The target is a predicted Fe-Mo cluster-binding protein of the NifX family, from unclassified Lachnospiraceae, and the sequence may cover just one domain.

Target sequence: MAVRVGFASIDGNIIDQHFGHARFWQIYDIYEDDAKFVEVRKSYPACNGHCEGGFTDLIELLGDCQAIFTVKIGEGAAQAVLLKGIRVFEAQGSLVNIISALIEQNALADLEKKEEDRATQQT

The binder is a nanobody, numbered sequentially rather than by an antibody scheme.

Starting design: QVQLQESGGGLVQAGGSLRLSCAASGHTRGILRMGWFRQAPGKEREFVGAIQWIGGSTSYADSVKDRFTISRDNAKNTVYLEMNNLKPEDTAVYYCAADRKHAYFWSNEDYYDYWGQGTQVTVSS

The two are predicted to dock like this:
């Protein structure tokens, strides 16, 4: 079973963006022995005041992810992300190294979250 | 259920070093991070530092930054707290904590689900 993860990364090489200012998310599906790139998702930084309800649009963009990786996230945003069942990691460095660690350690296997993908569920 | 067992506490002179260990057992797959908190007599428990299982990122309280180092041993499900240049104000009971749910909120103890019994560290002048 795959674990879907999002990386706040402009070009897919390193994690380089704060959650609230991220414009590009690299989406991967992590398997027990492999990882597969899914897509790049574009987002707009959260704006002040009247044009948003906090981080709702960003969190919905990432709603199928079980985990996200970003350089930094504020406590309020992290709480909002967690309420949607998304785990947040603050990390720096190479996506390749982090993905390798995820596979080697099988670290996210027990998350088992693709709850929005109920179409494959049998009764 | 995860069980955490600290070891390595004791008495040490100021300026000295000590290494604490925390071994995790039970249902340890899916641990997202492990960390250390401490509580001195008459004070609230405070964050010392933590390590994320994925990527190995660490965070430390300002009071211990550059003196304490957290590392892990993948084969033993064990984290270490290496404490250098110890000061009398580092005297406390040190607790190991683990998080399988949240992965974030480094310093907020409410987000760590599993706790050890604690080990005493005493730094004498």
């Amino acid at each position: 079973m795959a674990v879907r993860v999002g990386f706040a990364s402009i070009d897919g090489n390193i994690i380089d963006q704060h959650f609230g200012h991220a414009r590009f998310w690299q989406i991967y599906d992590i398997y027990e022995d492999d990882a597969k790139f899914v897509e790049v998702r574009k987002s707009y930084p959260a704006c002040n005041g009247h044009c948003e309800g906090g981080f709702t649009d960003l969190i919905e963009l990432l709603g199928d992810c079980q985990a996200i990786f970003t350089v930094k996230i504020g406590e309020g945003a992290a709480q909002a992300v967690l309420l949607k069942g998304i785990r947040v990691f603050e990390a720096q460095g190479s996506l390749v190294n982090i993905i390798s660690a995820l596979i080697e350690q099988n670290a996210l296997a027990d998350l088992e979250k693709k709850e929005e993908d109920r179409a494959t569920q049998q009764t | 259920q995860v069980q955490l067992q600290e070891s390595g506490g004791g008495l040490v002179q100021a300026g000295g070093s000590l290494r604490l260990s925390c071994a995790a057992s039970g249902h340890t797959r899916g641990i997202l991070r492990m960390g250390w908190f401490r509580q001195a007599p008459g004070k609230e428990r405070e964050f010392v530092g933590a390590i994320q299982w994925i990527g190995g990122s660490t965070s430390y309280a300002d009071s211990v930054k550059d003196r304490f180092t957290i590392s892990r041993d993948n084969a033993k499900n064990t984290v270490y707290l290496e404490m250098n240049n110890l000061k009398p104000e580092d005297t406390a009971v040190y607790y190991c904590a683990a998080d399988r749910k949240h992965a974030y909120f480094w310093s907020n103890e409410d987000y760590y689900d599993y706790w050890g019994q604690g080990t005493q560290v005493t730094v004498s002048s």

The site on the target comprises a strand from R87 to E90, neighbouring F69, the I73 loop, a helix bearing E75, A78, Q79 and L82, and a stretch from I98 to L111. All structures and binding outcomes here are computed, and none comes from an experiment. Each variant is built on the baseline, the best design so far, and every replacement is in the binder.

What happens with R33L in CDR1 and K101P in CDR3? Predicted binding is weaker, and the model cannot place the binder reliably. R33 has no lasting target contact, but the backbone of K101 hydrogen-bonds to target R87. Proline lacks an amide hydrogen and restricts the backbone, so it may disrupt that bond, although R33L could also contribute.

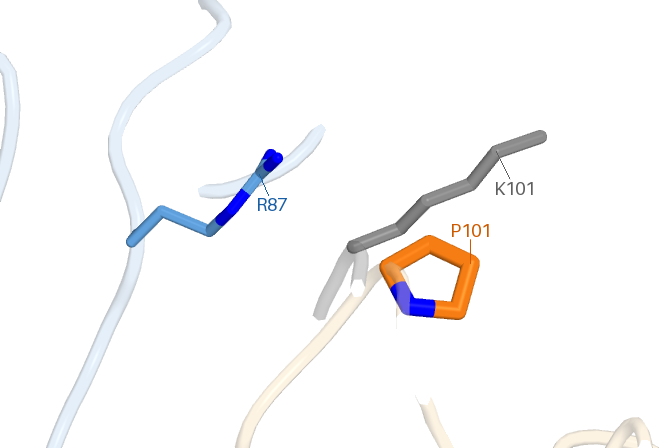
K101P is shown by target R87, with the old side chain gray, the new one orange and the target blue. In every panel, a dashed line is a polar contact in that particular model; some don't hold up in repeat predictions, and the text doesn't count them.

How does I54L in CDR2 fare together with Y104F in CDR3? The variant ranks lower and has no dependable pose. I54 normally rests against target F69, F89, L102 and A107, while Y104 contacts target I73, A78 and E90, hydrogen-bonding to E90 and the I73 backbone. Leucine branches differently and phenylalanine lacks the hydroxyl, so either replacement could spoil a close fit.

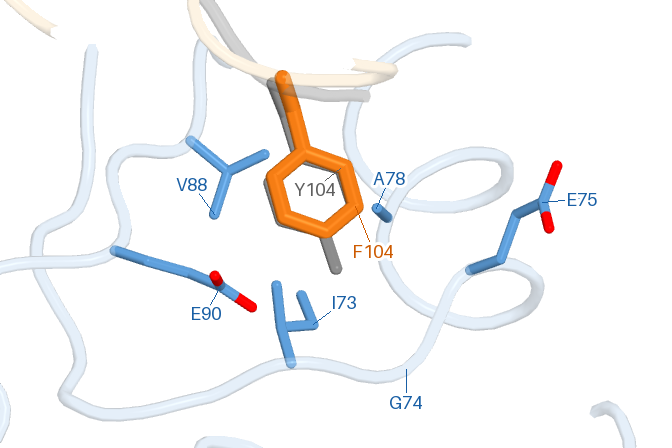
Y104F is shown near target I73, A78 and E90.

What follows from K101Q, S107F and N108D, all in CDR3? They are predicted to strengthen binding, and this variant becomes the baseline. Q101 keeps the backbone bond to target R87 while removing a positive charge near it, which may help. F107 grazes target E75, and D108 makes no consistent contact. Binder H102 gains a bond to the target's V88 backbone and replaces A103 against target F89, while Y104 trades packing against E90 for a bond to the E75 backbone. No single replacement can take the credit.

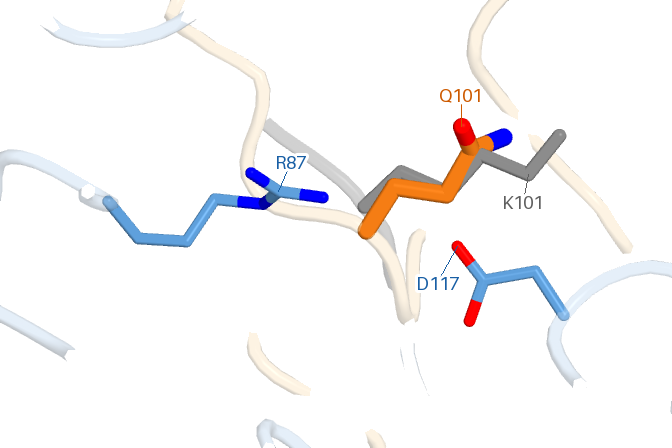
K101Q is shown with target R87 and D117.

What about Q52T in CDR2 with Y104K? The predicted loss is large, and no convincing complex forms. Q52 lies against target F89 and bonds to the E90 backbone, which the shorter threonine may not reach. A flexible, charged lysine also seems a poor substitute for the ring that Y104 sets against target I73, E75 and A78.

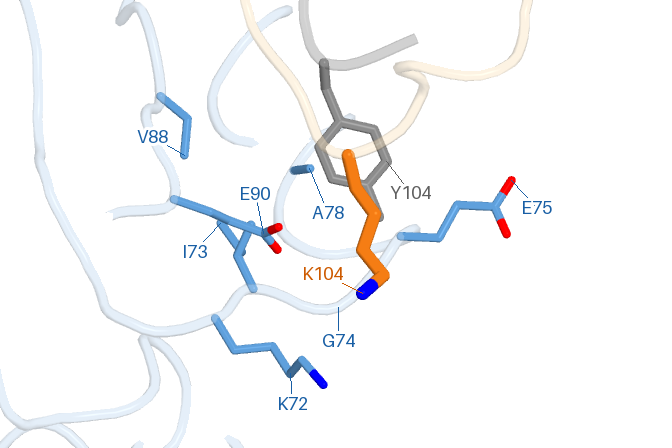
Y104K is shown near target I73, E75 and A78.

Do M34V in CDR1 and E109P in CDR3 make a difference? They bring a predicted gain, and both join the baseline. Neither position holds a target contact before or after, so the effect is presumably indirect, perhaps through loop shape. Binder Q101 now meets target E112 and bonds to its backbone, and A103 reaches target R87. Meanwhile, binder H102 leaves target V88 and F89, and W53 loses a bond to target Q105.

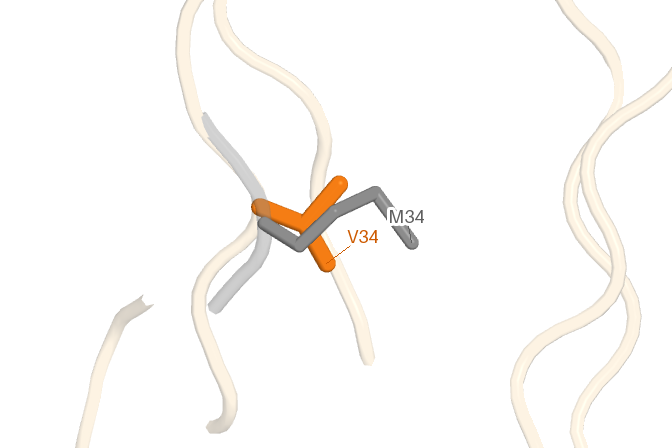
M34V is shown with no target residue close enough to draw.

Where does L32K in CDR1, paired with H102Y, leave the design? Predicted binding is weaker. K32 retains leucine's contact with target F89 and adds L111 and a bond to the A107 backbone. Y102 keeps histidine's contact with target L82 and adds R87 and R118, and binder W53 regains target Q105. However, binder R29 loses target N106 and its salt bridge to D110, and A103 leaves R87. The new contacts apparently do not compensate.

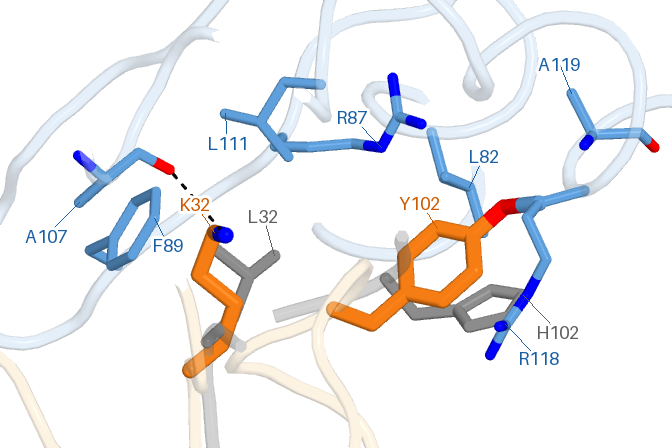
L32K and H102Y are shown with target L82, R87, F89, A107 and L111.

What is the effect of F107H and Y111F in CDR3? The variant ranks far lower. Histidine gives up phenylalanine's contact with target E75, and F111 only brushes target L82, where tyrosine sits firmly. The R29 salt bridge also goes, as do bonds from binder Q101 to target R87 and E112. These rings may help position the loop as well as touch the helix.

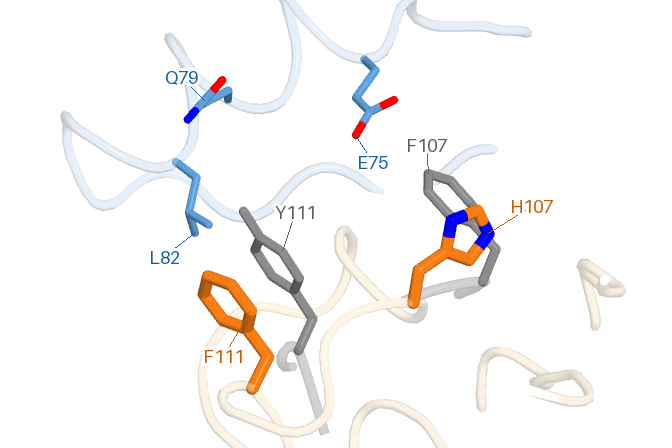
Y111F and F107H are shown with target E75, Q79 and L82.

How do L32H, H102Y and Y104N perform together? Predicted binding is much weaker, with no trustworthy placement. In the baseline, L32 touches target F89, H102 touches L82, and Y104 spans I73, E75, A78, V88 and E90. Asparagine can hydrogen-bond but is probably too small to cover that surface, and histidine puts a more polar group against F89. Their separate effects are unknown.

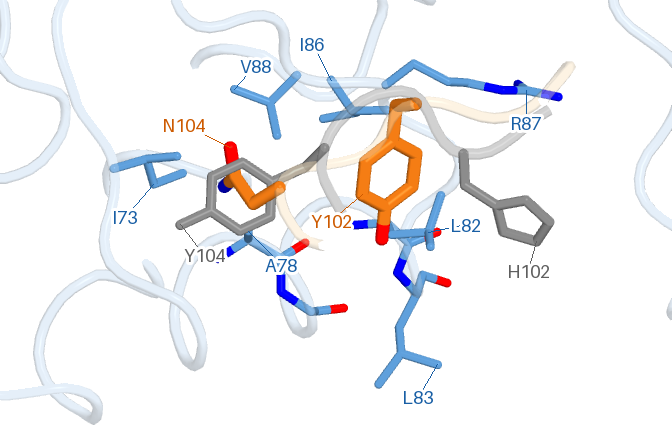
Y104N and H102Y, laid onto the earlier design's pose, are shown near target I73, A78, L82 and V88.

What comes of Q101E, H102I and W106Y in CDR3? They are predicted to weaken binding sharply. E101 keeps the backbone bond to target R87 but loses glutamine's additional bond there and its contacts with L111 and E112. The nearby acidic D110 and E112 of the target may repel it. I102 still meets target L82, whereas Y106 loses tryptophan's contact with E90. Binder R29 and A103 shed contacts too.

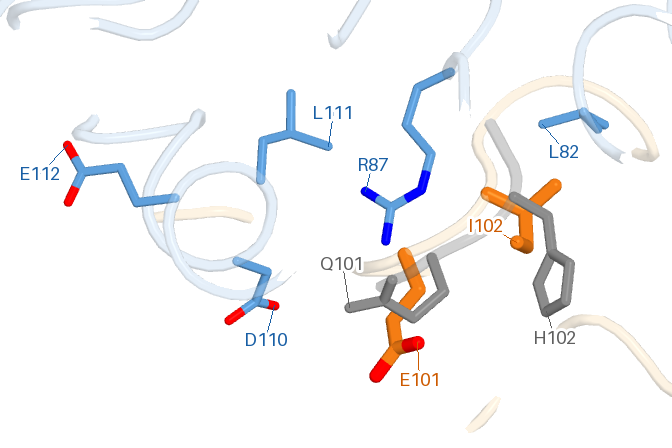
Q101E and H102I are shown with target L82, R87, D110, L111 and E112.

How does the design respond to R29P in CDR1, I54V and F107P? There is a large predicted loss, and the pose becomes uncertain. Proline cannot reproduce the salt bridge from R29 to target D110, nor offer the ring that F107 lays against target E75. Valine shortens the side chain facing target F69, I98, A101, L102 and A107. The prolines could also distort their loops.

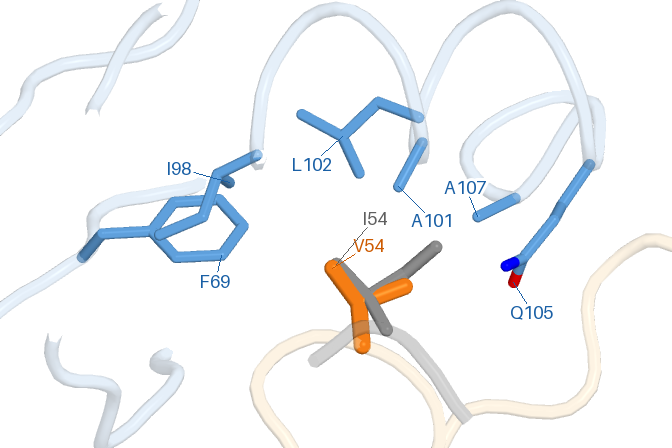
I54V is shown with target F69, I98, A101, L102 and A107.

What do W53N and I54F do in CDR2? Predicted binding is essentially unchanged, so the baseline stays. Position 53 skims target Q105 with either side chain. F54 keeps target A101, L102 and A107 while exchanging F69 and I98 for F89 and Q105, suggesting that the patch has room for a ring. Binder R29 swaps target N106 and D110 for bonds to the E104 and Q105 backbones, which may offset its lost salt bridge.

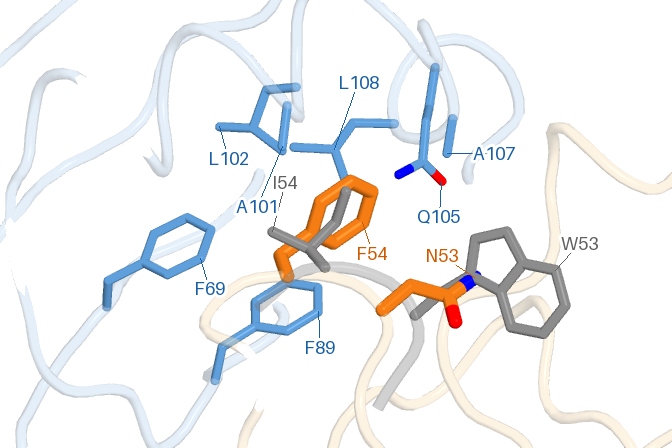
I54F and W53N are shown with target F69, F89, L102, Q105 and A107.

And if I54F comes with R29D? This variant ranks far lower. F54 again lies in the hydrophobic patch, but D29 puts a negative charge beside target D110, where arginine forms a salt bridge. Binder Q101 also loses target E112, though W53 bonds to Q105. Since I54F is tolerated alongside W53N, charge repulsion is the likelier cause.

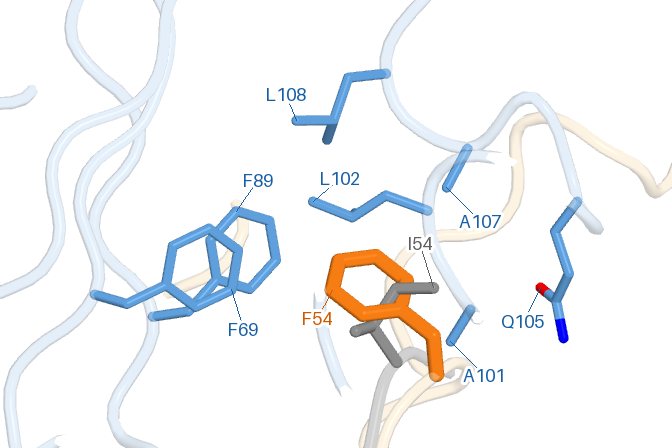
I54F is shown with target F69, F89, A101, L102 and A107.

What results from Q101I, Y104R and Y114K in CDR3? Predicted binding is far weaker, and the model settles on no clear arrangement. Isoleucine lacks the side-chain amide that Q101 offers near target R87 and E112. Arginine brings charge to the spot where the Y104 ring meets target I73, A78 and V88. Y114 has no regular target contact, so any effect there is probably indirect.

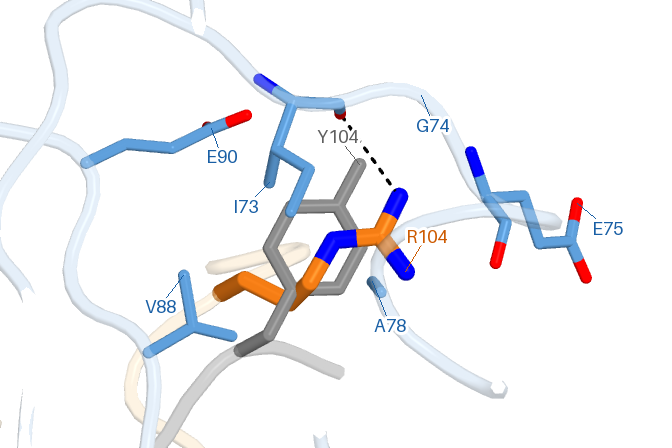
Y104R is shown near target I73, A78, V88 and E90.

How do R33Q and W53F compare with the baseline? The variant ranks higher, and both replacements are carried forward. Position 33 still has no stable contact, and F53, like tryptophan, only grazes target Q105. Binder Y104 gains hydrogen bonds to the E75 and V88 backbones of the target, while I54 loses A101. The replaced residues' own contacts do not explain the gain, which may reflect better seating of CDR3.

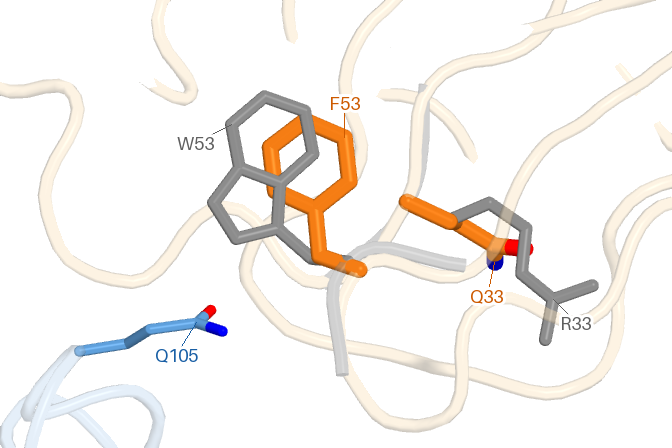
W53F and R33Q are shown with target Q105.

What happens when I54V accompanies A103G? The pair is predicted to weaken binding. V54 keeps target F69 and L102 but no longer reaches A107. Alanine sits against target R87 and F89, whereas glycine makes only glancing contact with V88 and F89. Each replacement removes a carbon from the interface, and looser packing plausibly accounts for the loss.

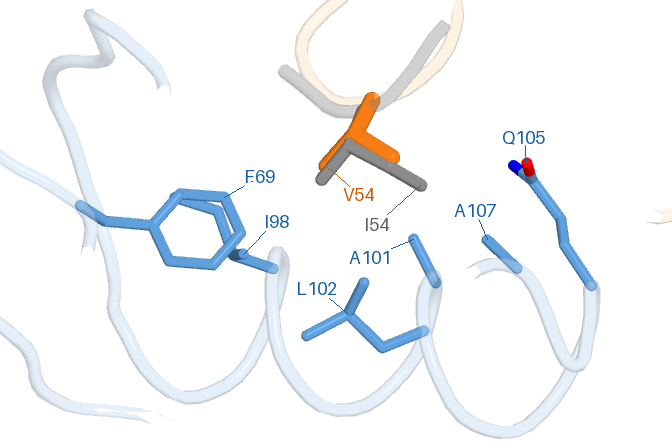
I54V is shown with target F69, L102 and A107.

What about L32A with S57R in CDR2? The predicted loss is large, with no reliable docking. Alanine removes most of the side chain that L32 presses against target F89. S57 only just reaches target E90, and although arginine might pair with that acid, its bulk could crowd the interface. Either replacement may be responsible.

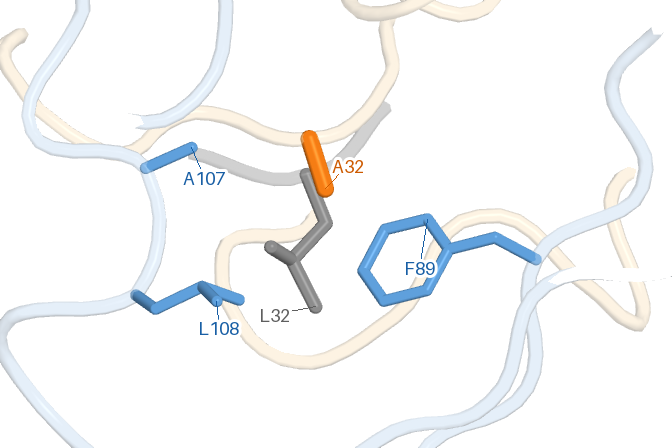
L32A is shown with target F89, A107 and L108.

How does the combination of R29L, Y104F and F105Y fare? Predicted binding is much weaker, and the binder's position is unresolved. Leucine cannot form the salt bridge to target D110. F104 lacks the hydroxyl that probably bonds to the target's backbone around I73, while Y105 adds one where phenylalanine lies against target A78, Q79 and L82. Any of these could contribute.

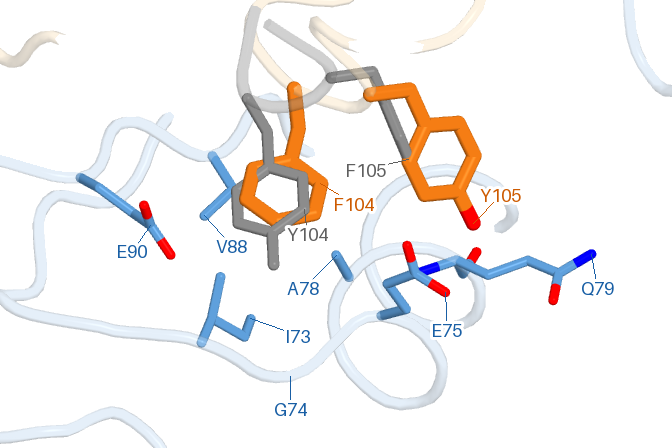
Y104F and F105Y are shown near target I73, E75, A78 and Q79.

The best design overall carries R33Q, M34V, W53F, K101Q, S107F, N108D and E109P. It ranks far higher than the start, and its predicted interface is moderately confident.

Final design: QVQLQESGGGLVQAGGSLRLSCAASGHTRGILQVGWFRQAPGKEREFVGAIQFIGGSTSYADSVKDRFTISRDNAKNTVYLEMNNLKPEDTAVYYCAADRQHAYFWFDPDYYDYWGQGTQVTVSS

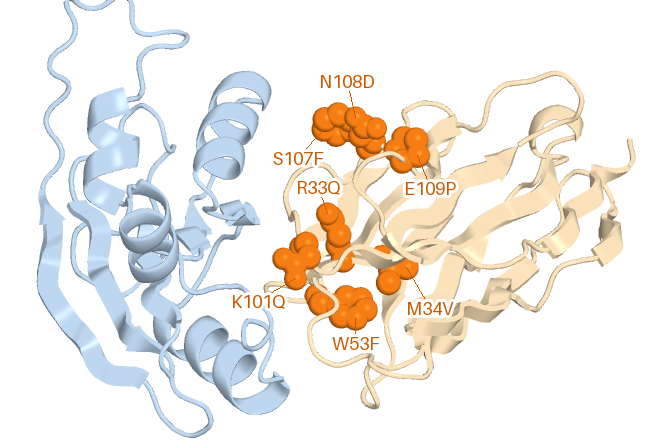
The final complex shows the target in pale blue, the binder in pale orange and side chains that differ from the start as orange spheres.

The predictions favor an aromatic CDR3 against the target's helix and strand. Binder Y104 is central, combining ring packing with hydrogen bonds to the target backbone. Every variant replacing it loses a dependable pose, although each carries other replacements too. Around it, binder H102, F105, F107 and Y111 cover the helix from E75 to L82, and W106 meets target E90.

The hydrophobic surface around target F89, F69 and L102 appears to suit leucine at binder position 32, isoleucine or possibly phenylalanine at 54, and alanine at 103. Binder R29 and R100 complement target D110, neutral Q101 hydrogen-bonds to target R87, and framework R72 bonds to target Q105. The predictions argue against negative charge near the target's D110 and E112, smaller side chains on the hydrophobic surface, and proline at contacting positions. They favor keeping this core while varying positions with little direct contact.